The target was a VRR-NUC domain-containing protein from Paracoccaceae.

Target sequence: MKERTIQNKILIALSKEYAGRSIWWTNDTGVAKSMDGKRTISFGLKGSPDILGCLGGRFIGIEVKTESGKQREAQAKFQKAFERAGGVYIIARSVEDALSAVRTIASA

Starting nanobody, numbered sequentially along the chain: QVQLVESGGGVVQPGRSLRLSCAASGSVSSIILMGWYRQAPGKQRELVASIFIRSGRTNYADSVKGRFTISRDNSKNTMYLQMNSLKPEDTAVYYCYALSNGDPYYPGSYNRLYWGQGTQVTVSS

Co-folded model of the target and the binder:
């Protein structure tokens, strides 16, 4: 299953389960060319996770990986800064994995 | 993998104190949340207290707020539950738990929630 498909399923499931007390969105980062092709434009915060959300006042980031995927250096650096700032950072390899982790966090 | 070892349970009279300890070992750097659940006979397991590792933010069940304090010693990877003014209603098996982002050396690992073996706390007059 592609990471984008897993991301979309997680987003839908969390929005449904925590309707009324959460907001979730996909977070895009990357590099693009300007319209004339002469400049490189960076967008988003490098290493930030695929999904961001707020659940009961708690800022949550969810990085989605395939079963064999590994965390990249920029993502690991972002995670540490995010956690020090008070955020909760999840690395998920399936929809069920992400839902289980968020449910534990929501109960905490 | 993460291993959790609880200690400090026992039998005490109402109004007394106990301190539970939970020592974590293994892949402790991937732990993001720790806490305590308890289960009394015939009841469902309930959250007692929790602590987010990086921020230090804590939360408590209403039934223990003001009496119990969760804390963590980062140098020893040990979490504590100080239980003051104990009541018979606090009688239960207390379980340490830890939520982990998984083991980076075993892709596809989904053992994200780890539990200790439990320690009995009995409060009786």

Every structure and every verdict on binding here came from computation, not from experiment.

## Mutant 1: Ile32Gln, Leu33Val

In the nanobody's CDR1, Ile32 grazed target Glu83, Val88 and Tyr89, while Leu33 rested against target Thr104 and Ala108. Substituting both was predicted to be strongly deleterious, so the starting sequence remained the working design. No reliable binding mode emerged. Glutamine may have suited the partly greasy patch poorly, or valine may have been too short.

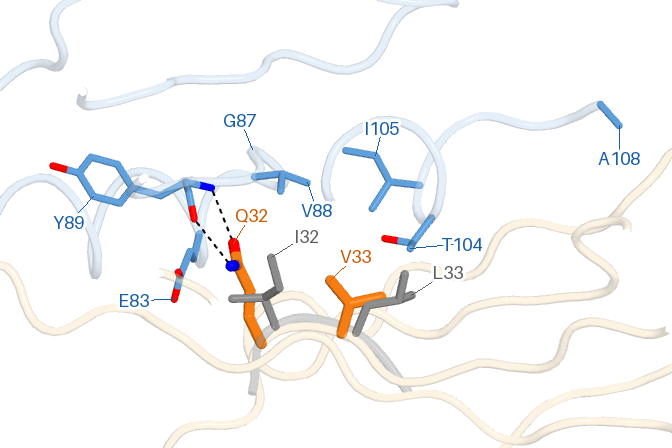
Ile32Gln and Leu33Val near target Glu83, Val88, Tyr89, Thr104 and Ala108, with old side chains gray, new ones orange and target residues blue. In every panel, a dashed line is a polar contact in that particular model; some don't hold up in repeat predictions, and the text doesn't count them.

## Mutant 2: Ile32Val, Leu33Met, Asn59Pro

The same CDR1 pair changed along with CDR2's Asn59, which lay against target Ala108. The prediction was deleterious. Val32 no longer brushed target Tyr89, Met33 additionally reached target Ile105, and Pro59 still met Ala108. Elsewhere, CDR3's Asn101 gained a hydrogen bond to target Glu83 but stopped packing against target Ile91, and nanobody Gly108 lost its backbone hydrogen bond to target Glu67. A shifted CDR3 may have outweighed methionine's longer reach.

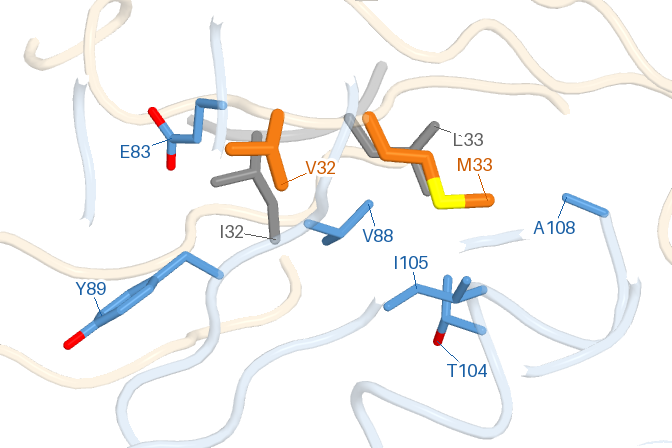
Leu33Met and Ile32Val beside target Glu83, Val88, Tyr89, Thr104, Ile105 and Ala108.

## Mutant 3: Phe52Tyr, Arg57Glu

CDR2's Phe52 nestled among target Arg58, Val88, Ile105 and Ala108, and nanobody Arg57 sat near the like-charged Arg58. This pair was predicted to be deleterious. Glu57 formed a salt bridge with Arg58, but Tyr52 lost Ile105 and Ala108, and nanobody Leu33 lost target Thr104. The better charge match apparently could not pay for the lost packing.

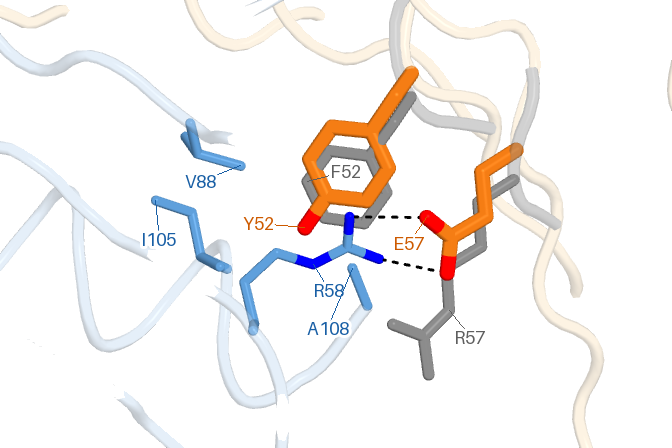
Phe52Tyr and Arg57Glu with target Arg58, Val88, Ile105 and Ala108.

## Mutant 4: Ile32Gly, Leu113Phe

Both original residues were peripheral, with Ile32 skimming target Glu83, Val88 and Tyr89, and CDR3's Leu113 skimming target Thr104. Their replacement came out as strongly deleterious in the prediction, with no dependable placement. Such light contacts hardly explain this, although glycine could have loosened CDR1.

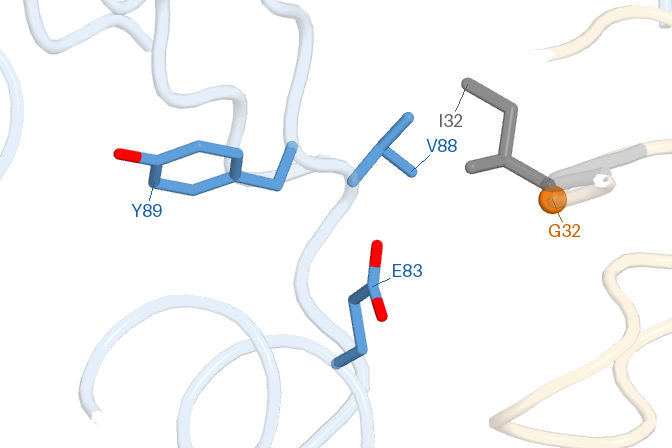
Ile32Gly, overlaid on the earlier design's pose, near target Glu83, Val88 and Tyr89.

## Mutant 5: Asn59Lys, Asn101Tyr

Nanobody Asn59 touched target Ala108. CDR3's Asn101 hydrogen-bonded to the backbone of target Tyr89 and Ile91 and lay against Ile90 and Ile91, all in a strand. The mutant was predicted to be highly deleterious and could not be placed with confidence. Asparagine's amide can both donate and accept hydrogen bonds along a strand edge, which a bulky ring probably could not reproduce, though Lys59 may have contributed.

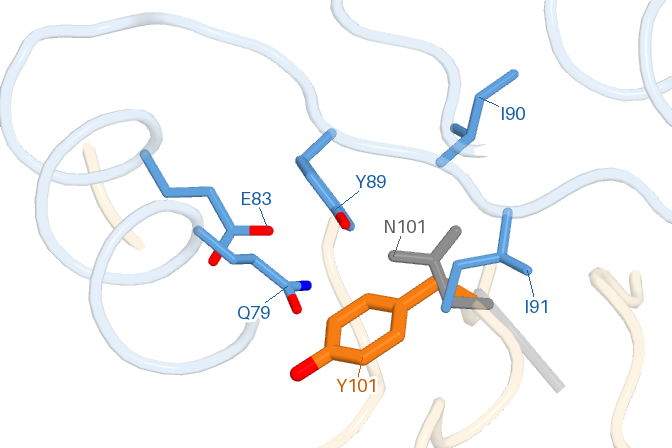
Asn101Tyr beside target Gln79, Glu83, Tyr89, Ile90 and Ile91.

## Mutant 6: Ser55Ile, Leu99Phe, Ser109Ile

CDR3's Leu99 sat against Ala101, Thr104 and Ile105 of a target helix. Nanobody Ser55 brushed target Glu83 and Gly86, and Ser109 brushed target Arg93. Together the substitutions were predicted to be deleterious. Ile55 settled against Gly86 and Ile109 made no lasting contact. Phe99 lost Ile105, and despite some new contacts elsewhere, nanobody Asn101 let go of target Ile91. The ring may have fitted the helix less snugly than leucine.

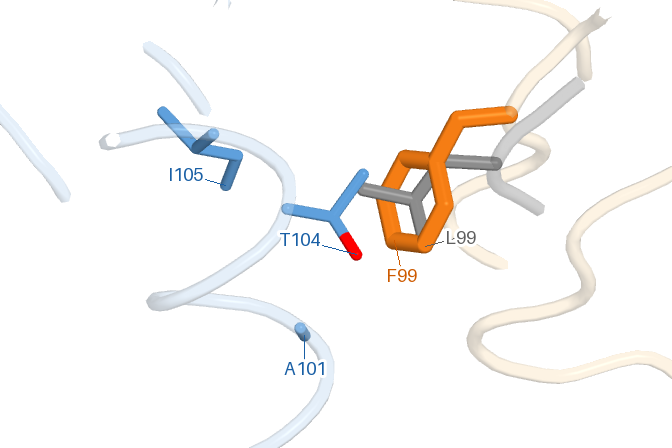
Leu99Phe against target Ala101, Thor104 and Ile105.

## Mutant 7: Ser55Lys, Asn101Phe, Pro107Lys

Besides strand-binding Asn101, this mutant replaced lightly engaged Ser55, near target Glu83 and Gly86, and CDR3's Pro107, near target Glu67, Ser68, Lys70 and Arg93. A strongly deleterious effect was predicted, and the pose became uncertain. An aromatic ring at 101 was again a suspect, but so was a new lysine near the target's Lys70 and Arg93.

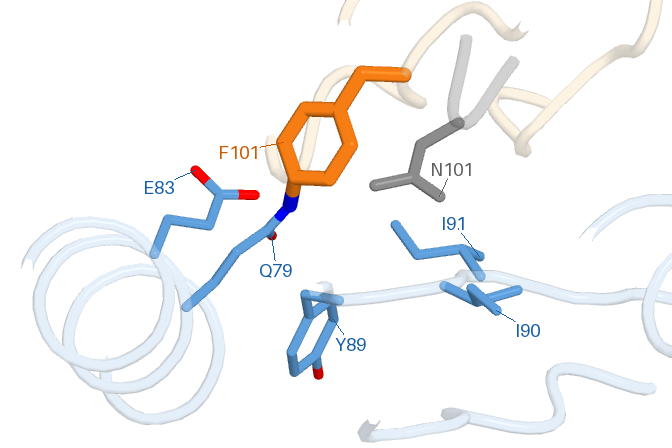
Asn101Phe near target Gln79, Glu83, Tyr89, Ile90 and Ile91.

## Mutant 8: Ile32Gln, Arg57Gln

Nanobody Ile32 lightly touched target Glu83, Val88 and Tyr89, and Arg57 faced target Arg58. Glutamine at both positions was predicted to be severely deleterious, leaving no trustworthy complex. Since mutants with Gln32 or Gly32 fared much worse than the one with Val32, a branched hydrophobic residue may have supported CDR1, though this was never tested alone.

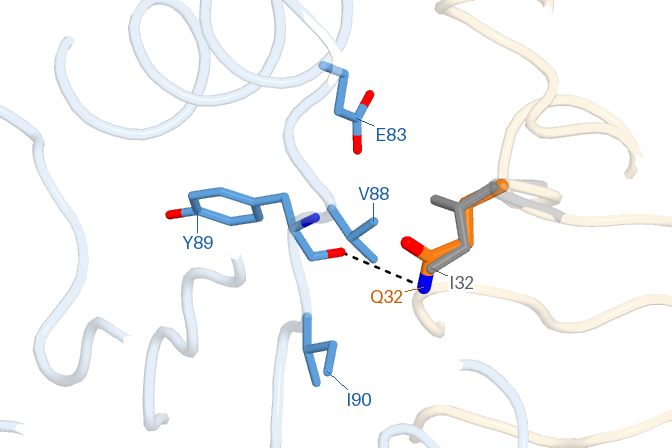
Ile32Gln next to target Glu83, Val88, Tyr89 and Ile90.

## Mutant 9: Phe52Met, Asn101Glu

Nanobody Phe52 covered target Arg58, Val88, Ile105 and Ala108, while Asn101 held the target strand at Tyr89 to Ile91. Changing both was strongly deleterious by prediction, with no credible pose. Methionine lacks the ring's broad face, and glutamate's carboxylate cannot donate hydrogen bonds to backbone carbonyls, so either could have been responsible.

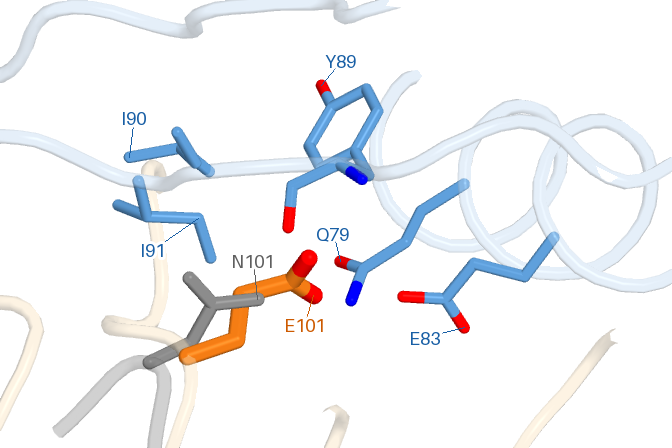
Asn101Glu, laid onto the earlier design's pose, with target Gln79, Glu83, Tyr89, Ile90 and Ile91.

## Mutant 10: Leu99Val, Pro104Tyr, Tyr110Leu

Within CDR3, Leu99 contacted target Ala101, Thr104 and Ile105, Pro104 grazed target Lys70, and Tyr110 leaned on target Arg93 and Asp97. The combination was predicted to be heavily deleterious, and no clear arrangement was found. Shrinking two contact residues while removing a loop-stiffening proline may have undermined CDR3.

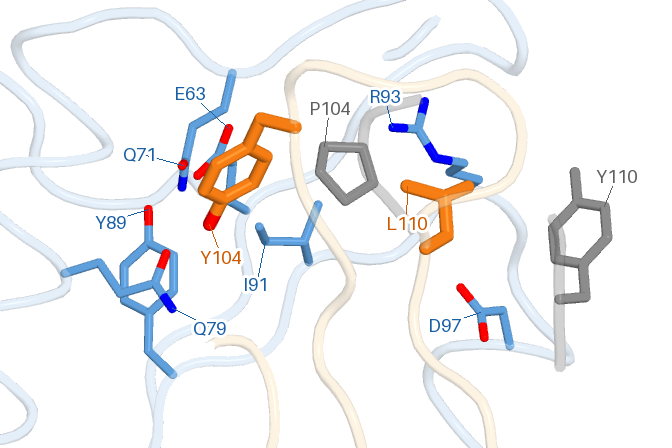
Tyr110Leu and Pro104Tyr, overlaid on the earlier design's pose, near target Gln71, Ile91, Arg93 and Asp97.

## Mutant 11: Arg54His, Asn101Met

CDR2's Arg54 formed a salt bridge with target Glu83, and Asn101 hydrogen-bonded to the backbone of target Tyr89 and Ile91. This mutant was predicted to be beneficial and became the working design.

His54 stayed against Glu83 without the salt bridge, and Met101 kept only the contact with target Ile90. Meanwhile, nanobody Asp103 and Pro104 gained backbone hydrogen bonds with target Arg93, which may have compensated. Flexible, uncharged methionine perhaps fitted where rings or a carboxylate could not, but neither substitution could be credited alone.

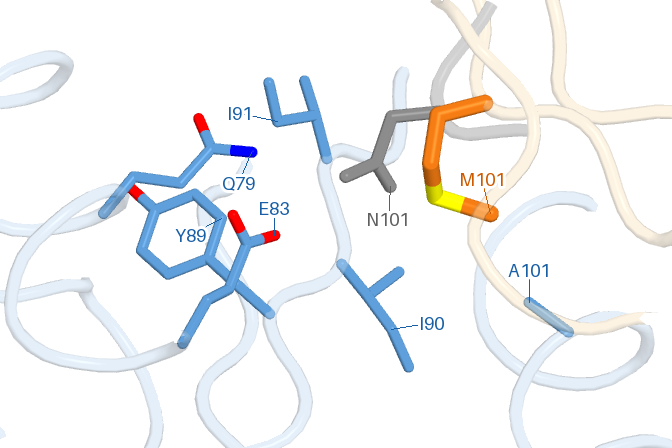
Asn101Met beside target Tyr89, Ile90, Ile91 and Ala101.

## Mutant 12: Met101Asn, Tyr105Asp, Leu113Asp

In the working design's CDR3, Met101 touched target Ile90, Tyr105 lay against target Gln71 and hydrogen-bonded to its backbone, and Leu113 grazed target Thr104. The prediction for these substitutions was beneficial, and all were carried forward with His54.

Asn101 recovered its hydrogen bonds to the target strand, Asp105 formed a salt bridge with target Arg72, and Asp113 only skimmed target Ser100 and Thr104. Nanobody His54 gained a hydrogen bond to target Glu83, Arg112 gained one to the target Ile91 backbone, and Tyr97 reached target Thr104. The added polar pairing plausibly outweighed Leu33's loss of target Thr104 and Ile105 and Asn59's lost hydrogen bond to target Ala108.

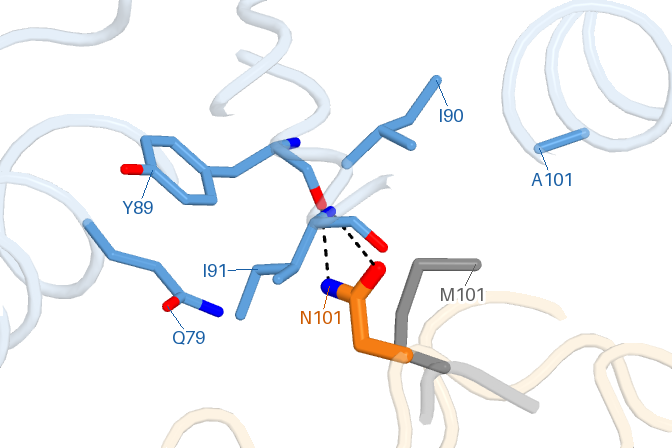
Met101Asn with target Gln79, Tyr89, Ile90, Ile91 and Ala101.

## Mutant 13: Leu33Val, Arg57Pro

Nanobody Leu33 now touched only target Ala108, and Arg57 lay against target Arg58 despite their like charges. The pair was predicted to be strongly deleterious and gave no convincing pose. Val33 again may have fallen short where leucine and methionine reached, or proline may have distorted CDR2.

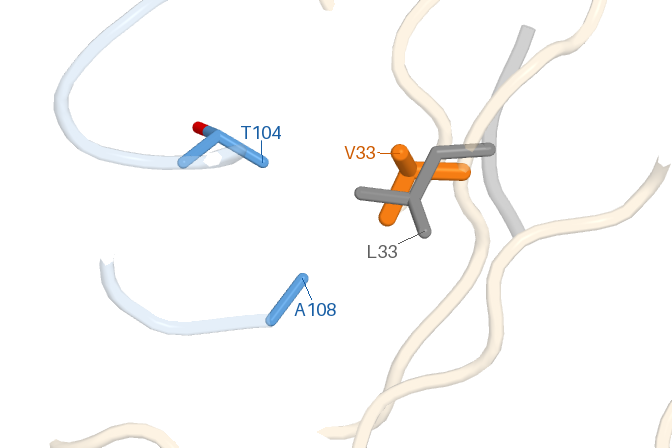
Leu33Val near target Thr104 and Ala108.

## Mutant 14: Phe52Leu, Tyr97Trp

Nanobody Phe52 still bridged target Arg58, Val88, Ile105 and Ala108, and Tyr97, at the base of CDR3, met target Thr104. Modelling found the changes highly deleterious, with the placement unresolved. Leucine may have underfilled phenylalanine's site, while tryptophan may have crowded the helix.

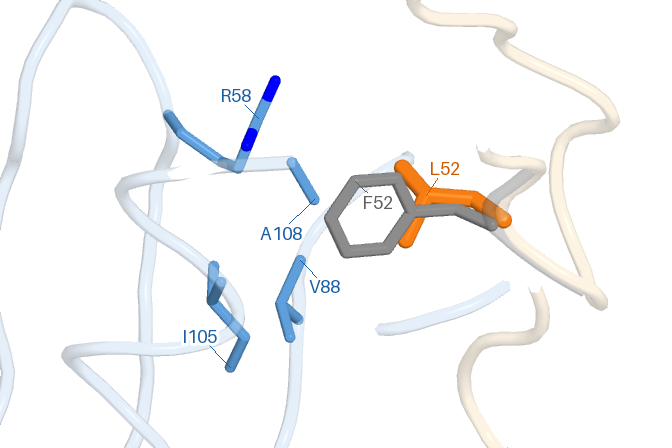
Phe52Leu, laid onto the earlier design's pose, among target Arg58, Val88, Ile105 and Ala108.

## Mutant 15: Gly102Thr, Tyr106Ser

Neither Gly102 nor Tyr106 in CDR3 made persistent contact with the target. Replacing them was predicted to be strongly deleterious. Thr102 touched target Ile91 and hydrogen-bonded to its backbone, and Ser106 brushed target Arg93, so the contacts did not explain the drop. The original residues may have helped shape the loop.

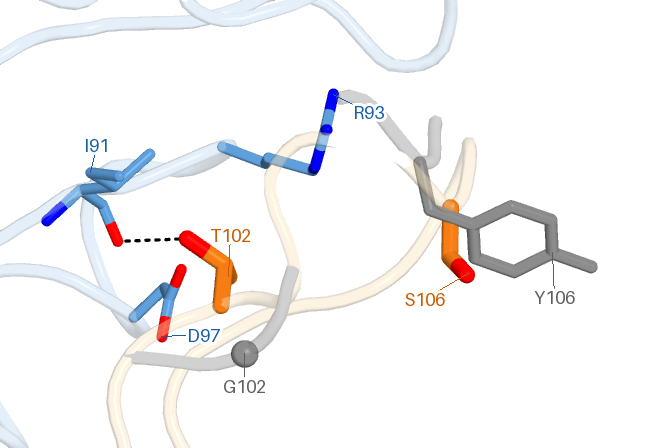
Gly102Thr and Tyr106Ser near target Ile91, Arg93 and Asp97.

## Mutant 16: Arg57Gln, Pro104Ser, Arg112Lys

Nanobody Arg57 lay against target Arg58, and Pro104 against target Lys65 and Ile91. Arg112 hydrogen-bonded to the target Ile91 backbone, paired with target Asp97 and touched target Ala101. This set was predicted to be severely deleterious, and no reliable complex resulted. Lysine keeps the charge but lacks arginine's broad hydrogen-bonding group, so it may have failed to span both partners. Serine could also have loosened the loop.

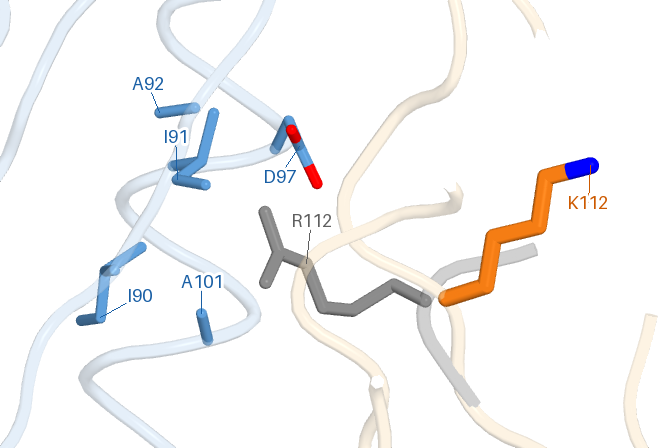
Arg112Lys, overlaid on the earlier design's pose, with target Ile91, Asp97 and Ala101.

## Mutant 17: Arg57Asp, Asn59Leu, Asp103Trp

Nanobody Arg57 contacted target Arg58, Asn59 contacted target Ala108, and CDR3's Asp103 had no stable partner. A strongly deleterious result was predicted, with the binding mode left in doubt. As with Glu57, an opposite charge near Arg58 did not rescue the mutant. Arginine's packing may have mattered, or the accompanying substitutions may have done the damage.

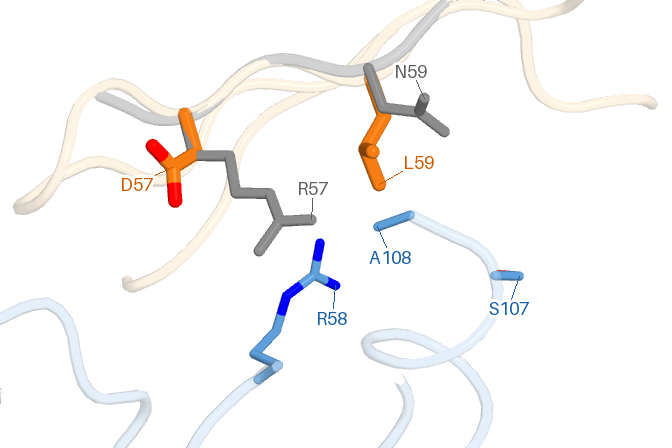
Arg57Asp and Asn59Leu near target Arg58, Ser107 and Ala108.

## What the predictions favored

The best design was mutant 12, which differed from the start by Arg54His, Tyr105Asp and Leu113Asp. It had a confidently modelled interface and was predicted to bind far better than the starting nanobody.

Final sequence: QVQLVESGGGVVQPGRSLRLSCAASGSVSSIILMGWYRQAPGKQRELVASIFIHSGRTNYADSVKGRFTISRDNSKNTMYLQMNSLKPEDTAVYYCYALSNGDPDYPGSYNRDYWGQGTQVTVSS

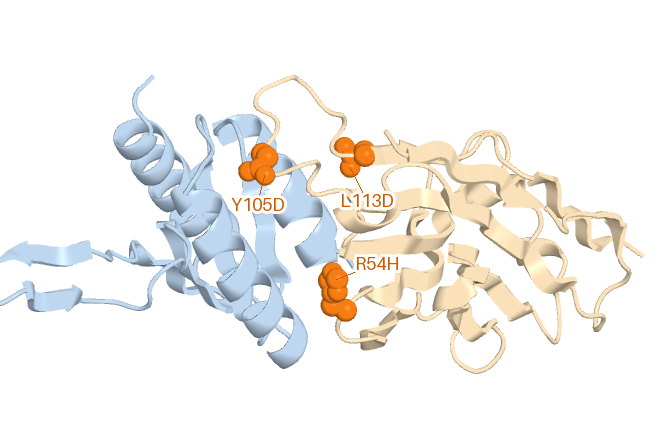
The whole final complex, with the target pale blue, the nanobody pale orange and side chains differing from the start as orange spheres.

The predictions favored hydrophobic cover for target Val88, Thr104, Ile105 and Ala108, supplied by nanobody Phe52, Leu33, Leu99 and Tyr97. Along the target strand from Tyr89 to Ile91, they favored backbone hydrogen bonding from Asn101 and Arg112, with Pro104 resting alongside, although methionine was tolerated at 101. The target's charged residues were met by polar partners: His54 for Glu83, Asp105 for Arg72, and Tyr110 and Arg112 for Asp97.

Because substitutions always came in groups, the warnings were tentative. The predictions disfavored mutants with rings or glutamate at nanobody position 101, glutamine or glycine at 32, valine at 33, or any tested replacement of Phe52, Leu99 or Pro104. They also argued against judging by a single contact, since no mutant that removed Arg57's apparent charge clash came out ahead, and neither did the one that gave the seemingly idle Gly102 and Tyr106 positions new contacts.